# Nanobody mutations against phosphopantetheine adenylyltransferase

The target was phosphopantetheine adenylyltransferase from the Terrabacteria group.

Target sequence: MTLAVCPGSFDPVTFGHLDVFARAASLFDEVVILVAHNSSKNPLFSPRQRVEFIREEVRHMANVRVEDFGGLLVDFCRDIRADAIVKGLRSAVDLDAEYPMALMNREISGIETVFLVGDPAKGHIASSLVKDVARHKGDVRSFVPARVARALEEEMQ

Starting nanobody, numbered sequentially like the target: QVQLVESGGGLVQAGGSLRLSCAASGFTISVYSMGWYRQAPGKEREFVAAIIWNGGSTYYADSVKGRFTISRDNAKNTVYLQMNSLKPEDTAVYYCAVYFDGFTGSGGDLDYWGQGTQVTVSS

Folding the sequences together gives this model.
């Protein structure tokens, strides 16, 4: 049985993230989507909100669960005996940013990192862009699930 | 290495125009959404404009709509901000930024910023 961990802040989750989750779920026997507590100075949504947003979108996937964690990623992965960390890539720039961390995680804990190429139409939906668009009354419904879009509208009042 | 270099700032009288440029290196702007922010003395950095990677859709802060236009030239790997009908309130350091946190799930803040270019609008 293979177990993948998909880590991130997901503040908020986007259709780009959900695409990567679905691809991981098709390749691994089990997937844990791991919401990091504090990866940004100014998170818009609480870890609980971020977990709930994702759970709603993946509840039809029997092999996927969503958790949050405040500690180190590699410690979480060791505790659940994860086989791989899974992250999406859209370009060489993503790889340059992620490659040093993947090497460090292997050295510290032996866990490998697997990179998936997501749908190009969705890969460029950045959570920071979504927040900026929402702050300025832009329509974000093509970038994020409906519940997330409503929550963004409520936060931006 | 990823770099963003802003230019084209300066001193201009109210009602005047400036065009800011942001030369990008170490990545291809056509696969990322790009933005402009500004920071006046004693204030927090604020959103000005964004341009979506695919299709070229644009978004603006209410304070600049109708006056500012974001655009890009993919062949020159450069993003522009055309600023017309400038007001003293537009005085700030203007920063170019890339929206980098797509698939990686970083989820929060912009990853890369330029050094900024000063725009000063006199009465």

All structures and binding outcomes here are computed predictions, not assay results.

Trial 1. The starting design, the first template, was mutated in CDR3 from Y to R at position 99 and D to F at position 101. The interaction was predicted to lose much of its strength. Y99 had packed against the target's helical S128, L129 and D132 and hydrogen-bonded to D132, while D101 had rested on target A126. The variant could not be placed reliably, and neither mutation could be blamed individually.

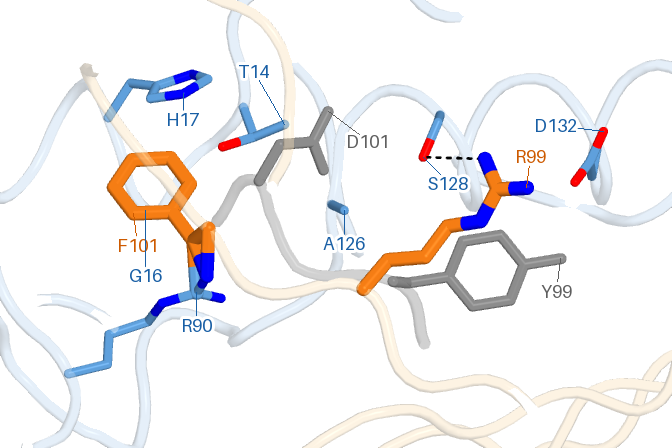
Y to R at 99 and D to F at 101 near target A126, S128 and D132, with old side chains gray, new ones orange and target residues blue. Dashes in these pictures mark polar contacts in a single prediction; the text goes by what most predictions agree on, which may be fewer bonds.

Trial 2. CDR3 was mutated from S to N at position 106 and G to D at position 108. Predicted binding was about level with the template, which was retained. Both positions only grazed the target: N106 stayed near its S39, and position 108 exchanged its S128 and K131 for S40. Such loose contacts probably explained the tolerance.

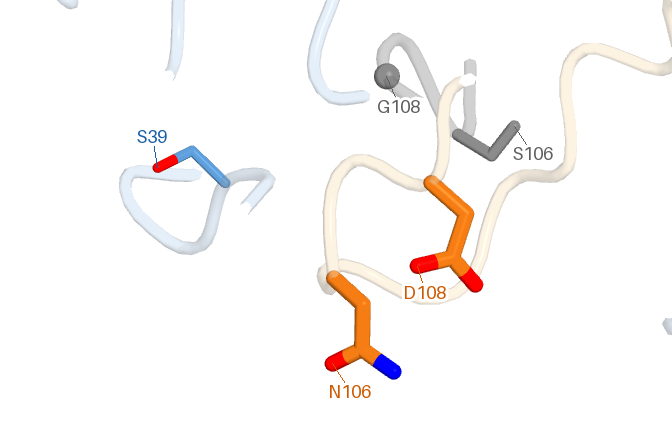
S to N at 106 and G to D at 108 with target S39, the old binder overlaid on the new pose.

Trial 3. With S to R at position 33, in CDR1, the variant behaved in the prediction as a severely compromised binder. The serine had packed against target L129, and arginine gave no dependable model of the complex. A long, charged side chain probably could not be accommodated beside that leucine.

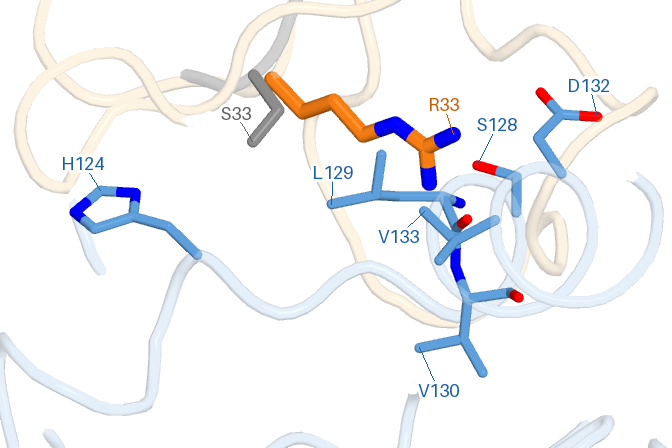
S to R at 33, overlaid on the earlier pose, near target H124, L129 and D132.

Trial 4. The predicted outcome of S to W at position 33 was a large loss. Tryptophan might suit target L129 in hydrophobicity, but the serine's contact again gave way to an uncertain placement. Since charged and aromatic replacements both fared badly, size was the likelier problem.

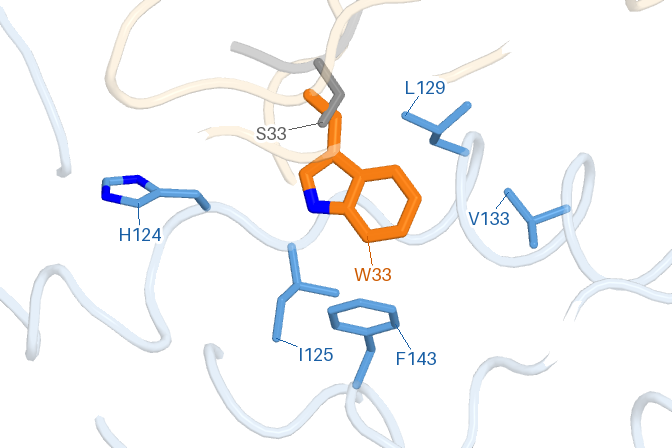
S to W at 33 near target H124, I125, L129 and V133.

Trial 5. Applied together, S to L at position 33 and Y to R at position 99 strongly disfavored modelled binding. Both original residues had packed on target L129, and no convincing pose survived their replacement. This fitted a tight space at position 33, but losing the tyrosine could equally have been responsible.

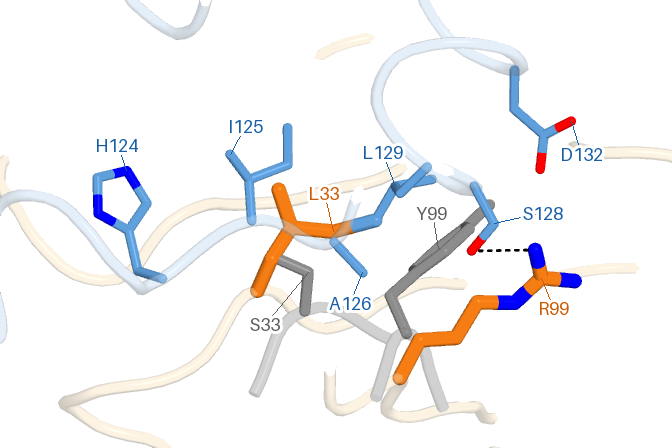
S to L at 33 and Y to R at 99 near target S128, L129 and D132.

Trial 6. With F to I at position 27, in CDR1, the interaction gained predicted strength, and this variant became the template. Isoleucine packed against the target's helical V93, as phenylalanine had, while binder F100 lost its contact with target A97. The smaller, branched side chain may have fitted the valine better, though the contacts showed no clear reason for the gain.

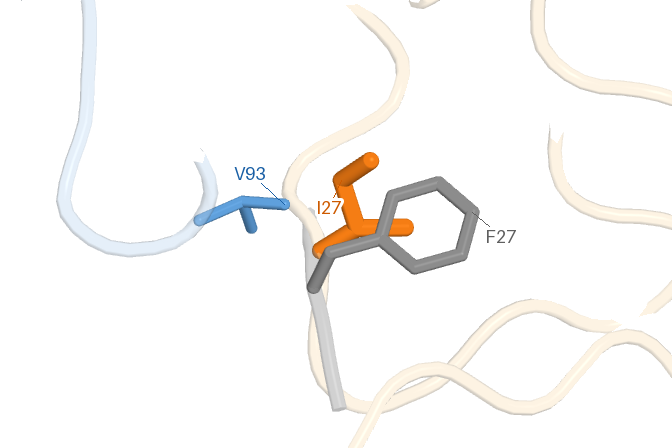
F to I at 27 beside target V93.

Trial 7. For W to N at position 53, in CDR2, computed binding fell below the template's. The tryptophan had covered target H124, I125, L129 and F143, whereas asparagine reached only H124. Binder S33 also lost target L129. A new hydrogen bond from binder Y32 to target D94 apparently did not repay the lost hydrophobic packing.

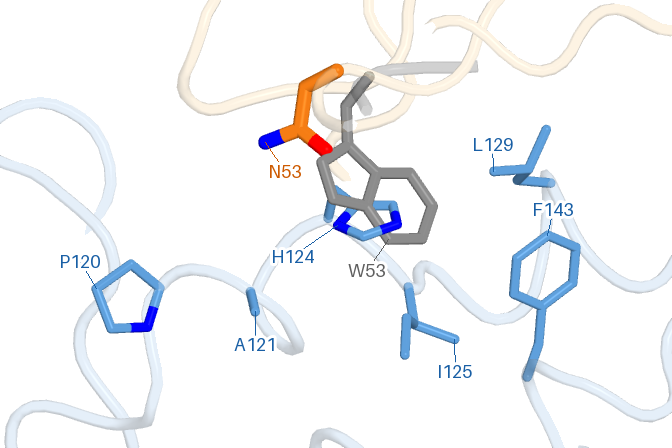
W to N at 53 near target H124, I125, L129 and F143.

Trial 8. The variant with Y to H at position 99 was predicted to be a much poorer binder. Tyrosine had both packed along the target's S128 to D132 stretch and hydrogen-bonded to D132, and histidine yielded no trustworthy pose. This single mutation suggested that a smaller polar ring could not do both jobs.

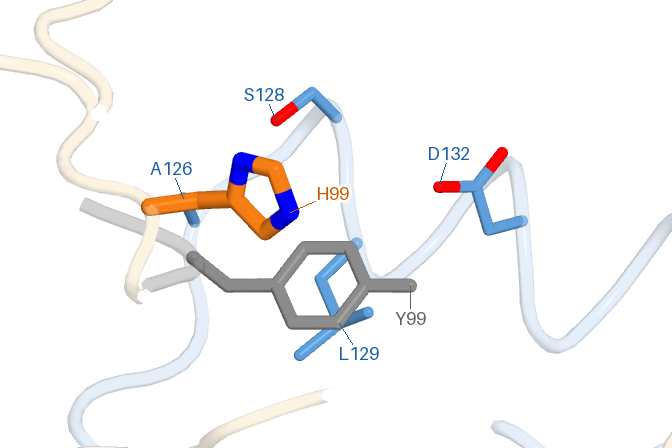
Y to H at 99 near target S128, L129 and D132.

Trial 9. The computed outcome of I to T at position 52, in CDR2, was a large improvement, and the mutation entered the template. Isoleucine had packed on target L129, while threonine lay against H124 and F143. Binder Y32 gained packing on target R90 and S91, and binder W53 exchanged target I125 for A121. The smaller, more polar residue seemed to let CDR1 and CDR2 settle differently against the target's loops.

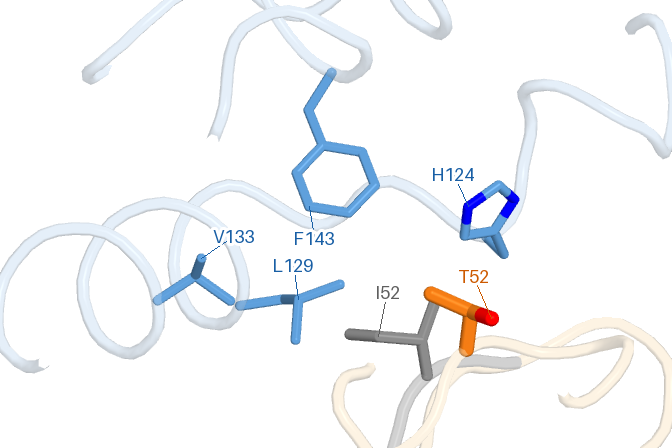
I to T at 52 among target H124, L129, V133 and F143.

Trial 10. Reverting I to F at position 27, together with F to L at position 100 in CDR3, strongly disfavored predicted binding. Both new residues still touched target V93. L100 kept the backbone hydrogen bond to target R90 but lost D94, and binder Y99 lost its packing on target D132. The reversion undid an earlier gain, so the leucine's share of the loss was uncertain.

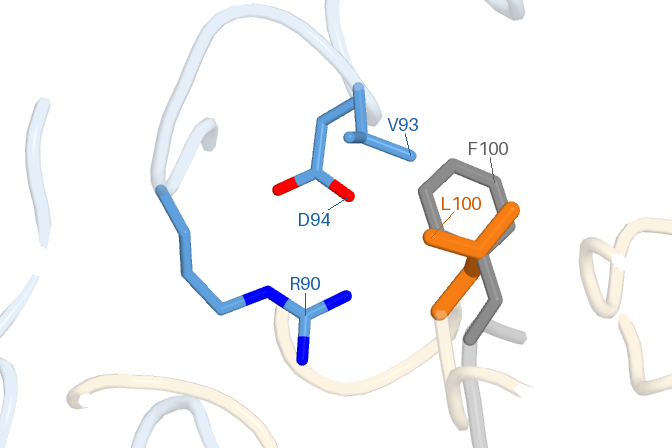
F to L at 100 near target R90, V93 and D94.

Trial 11. With W to N at position 53 and G to S at position 105, in CDR3, the modelled interaction gained strength, and both mutations joined the template. N53 still packed on target H124 but gave up the tryptophan's hydrogen bond to it and its contact with A121. Where glycine had brushed target G8 and S9, S105 packed on the strand residue P7. Binder G102 and D111 gained hydrogen bonds to target S127 and S128, respectively. N53 had been unfavorable in trial 7, so either S105 outweighed it or neighboring T52 had made the tryptophan dispensable; the trial could not separate these explanations.

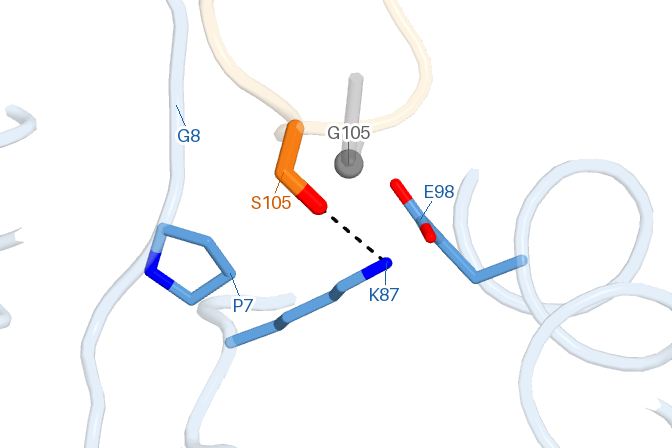
G to S at 105 near target P7, G8, K87 and E98.

Trial 12. CDR3 was mutated from G to I at position 102 and D to N at position 109. The predicted result was a loss relative to the template. The glycine backbone had hydrogen-bonded to target H17 and S127, whereas isoleucine packed on E98 instead, and binder F103 lost target G16 and R90. Position 109 lost its faint contact with target K41. A branched residue at 102 plausibly displaced the loop, though neither mutation was tested alone.

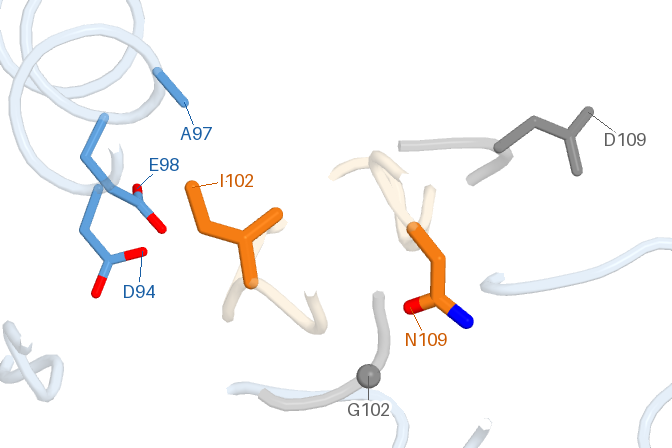
G to I at 102 and D to N at 109 with target D94, A97 and E98, the old binder overlaid on the new pose.

Trial 13. With D to W at position 109, the variant was modelled as a badly compromised binder. Like the aspartate, tryptophan only skimmed target K41. The larger changes lay elsewhere: binder D101 lost its backbone pairing with target S127, and binder G102 its hydrogen bonds to target H17 and S127. The aspartate may therefore have helped to hold the shape of CDR3.

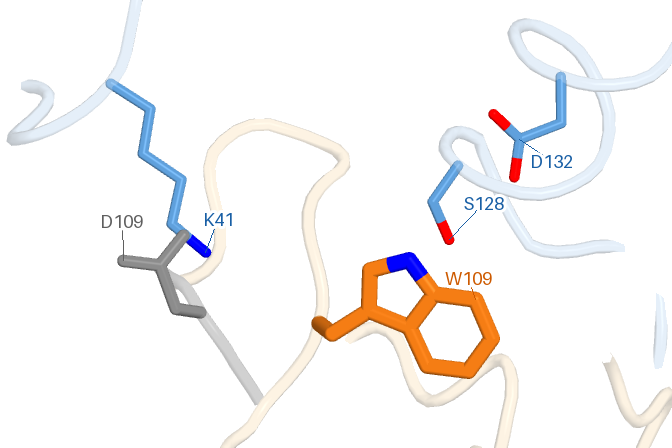
D to W at 109 near target K41, S128 and D132.

Trial 14. The expected outcome of F to T at position 100 was a large loss of binding. Threonine preserved the backbone hydrogen bond to target R90 but none of the ring's packing on the helical V93, D94 and A97. Binder D101 and G102 also lost backbone bonds to target S127. As with leucine, a smaller side chain covered less of the helix, suggesting that the ring anchored the loop.

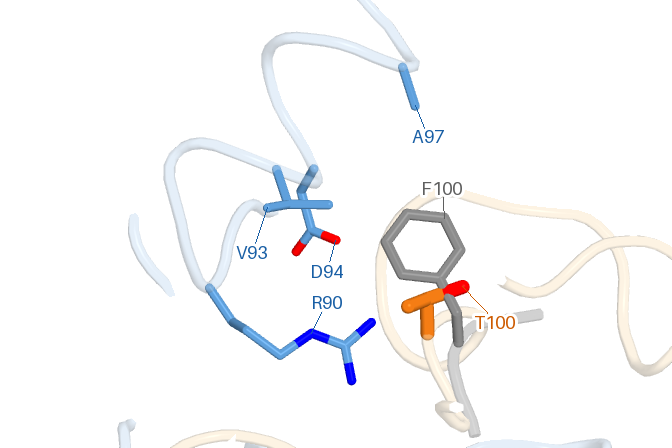
F to T at 100 near target R90, V93, D94 and A97.

Trial 15. Applied to the template, S to E at position 106 disfavored computed binding. By now the serine hydrogen-bonded to target E98, a bond absent when trial 2 tolerated asparagine here. Glutamate lost it and only brushed other target residues, including S39 and K87, perhaps repelled by E98. The salt bridge between binder D62 and target K137 also disappeared.

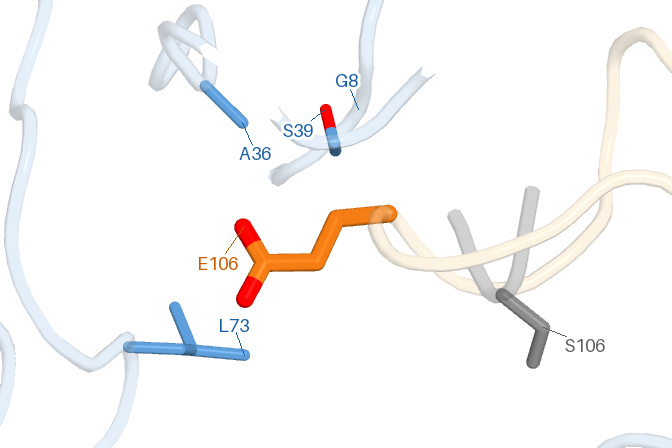
S to E at 106 with target G8, A36, S39 and L73, the old binder overlaid on the new pose.

Trial 16. With I to L at position 27 and D to N at position 101, the interaction lost much of its predicted strength. L27 scarcely reached target V93. D101 had paired its backbone with target S127 and S128, whereas N101 packed on R90, and the nanobody shifted, losing the bond from its F100 to target R90. Both mutations were conservative, and either could have caused the movement.

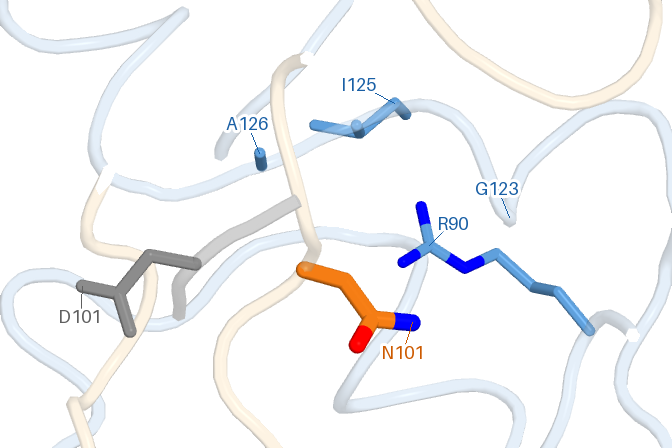
D to N at 101 with target R90, G123, I125 and A126, the old binder overlaid on the new pose.

Trial 17. For Y to R at position 99 with G to A at position 102, modelled binding fell far below the template's. R99 formed a salt bridge with target D132 and kept L129 but lost S128. A102 lost the glycine's hydrogen bonds to target H17 and S127, and the pose shifted. The new charge pair apparently could not compensate for the disturbed loop, whichever mutation disturbed it.

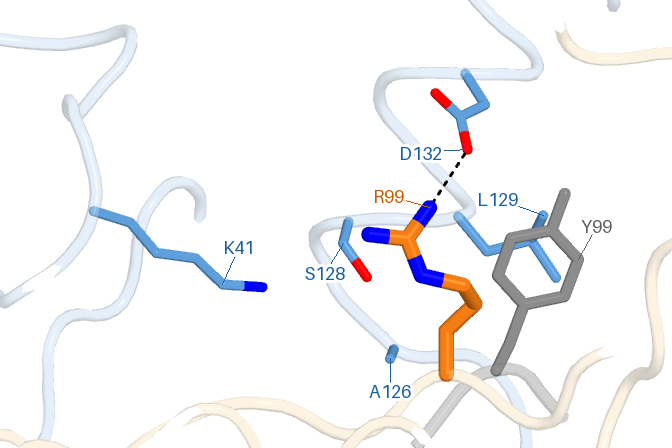
Y to R at 99 near target S128, L129 and D132.

The best design was the template from trial 11, carrying I27, T52, N53 and S105. It was predicted to bind far better than the start, with a confidently modelled interface.

Final sequence: QVQLVESGGGLVQAGGSLRLSCAASGITISVYSMGWYRQAPGKEREFVAAITNNGGSTYYADSVKGRFTISRDNAKNTVYLQMNSLKPEDTAVYYCAVYFDGFTSSGGDLDYWGQGTQVTVSS

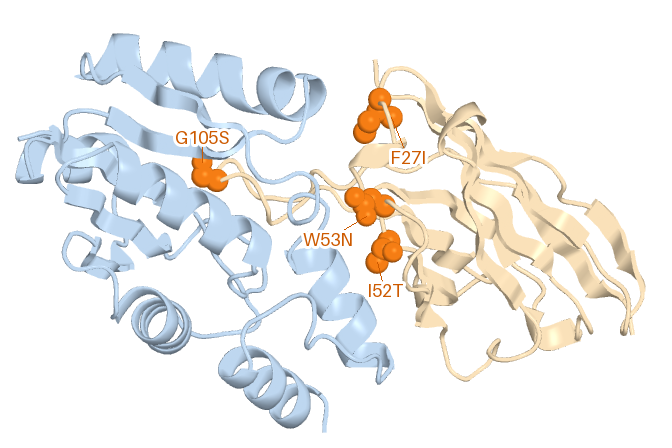
The final complex, with the target pale blue, the binder pale orange and side chains that differ from the start as orange spheres.

For this target, the predictions favored a CDR3 with two aromatic anchors: Y99 against the target's S128, L129 and D132, and F100 across its V93, D94 and A97. They favored keeping binder D101 and G102, whose backbones bonded to target S127 and, respectively, S128 and H17, and a small hydrogen-bonding residue at binder position 106 facing target E98. In CDR1 and CDR2 they preferred compact side chains: isoleucine at 27 on target V93, serine at 33 on L129, and threonine at 52 against H124 and F143. Binder N53 and S105 were supported only as a pair, with T52 present. The framework also contacted the target, with Y37 and F47 at target D132 and D62 at target K137, but was never varied.

The predictions argued against bulk at binder positions 33 and 109, smaller residues at 99 or 100, and glutamate at 106. Replacing 101 or 102 also looked risky, although each was changed only alongside another mutation. Across the later trials, new side-chain contacts did not appear to make up for lost backbone hydrogen bonds between CDR3 and the target.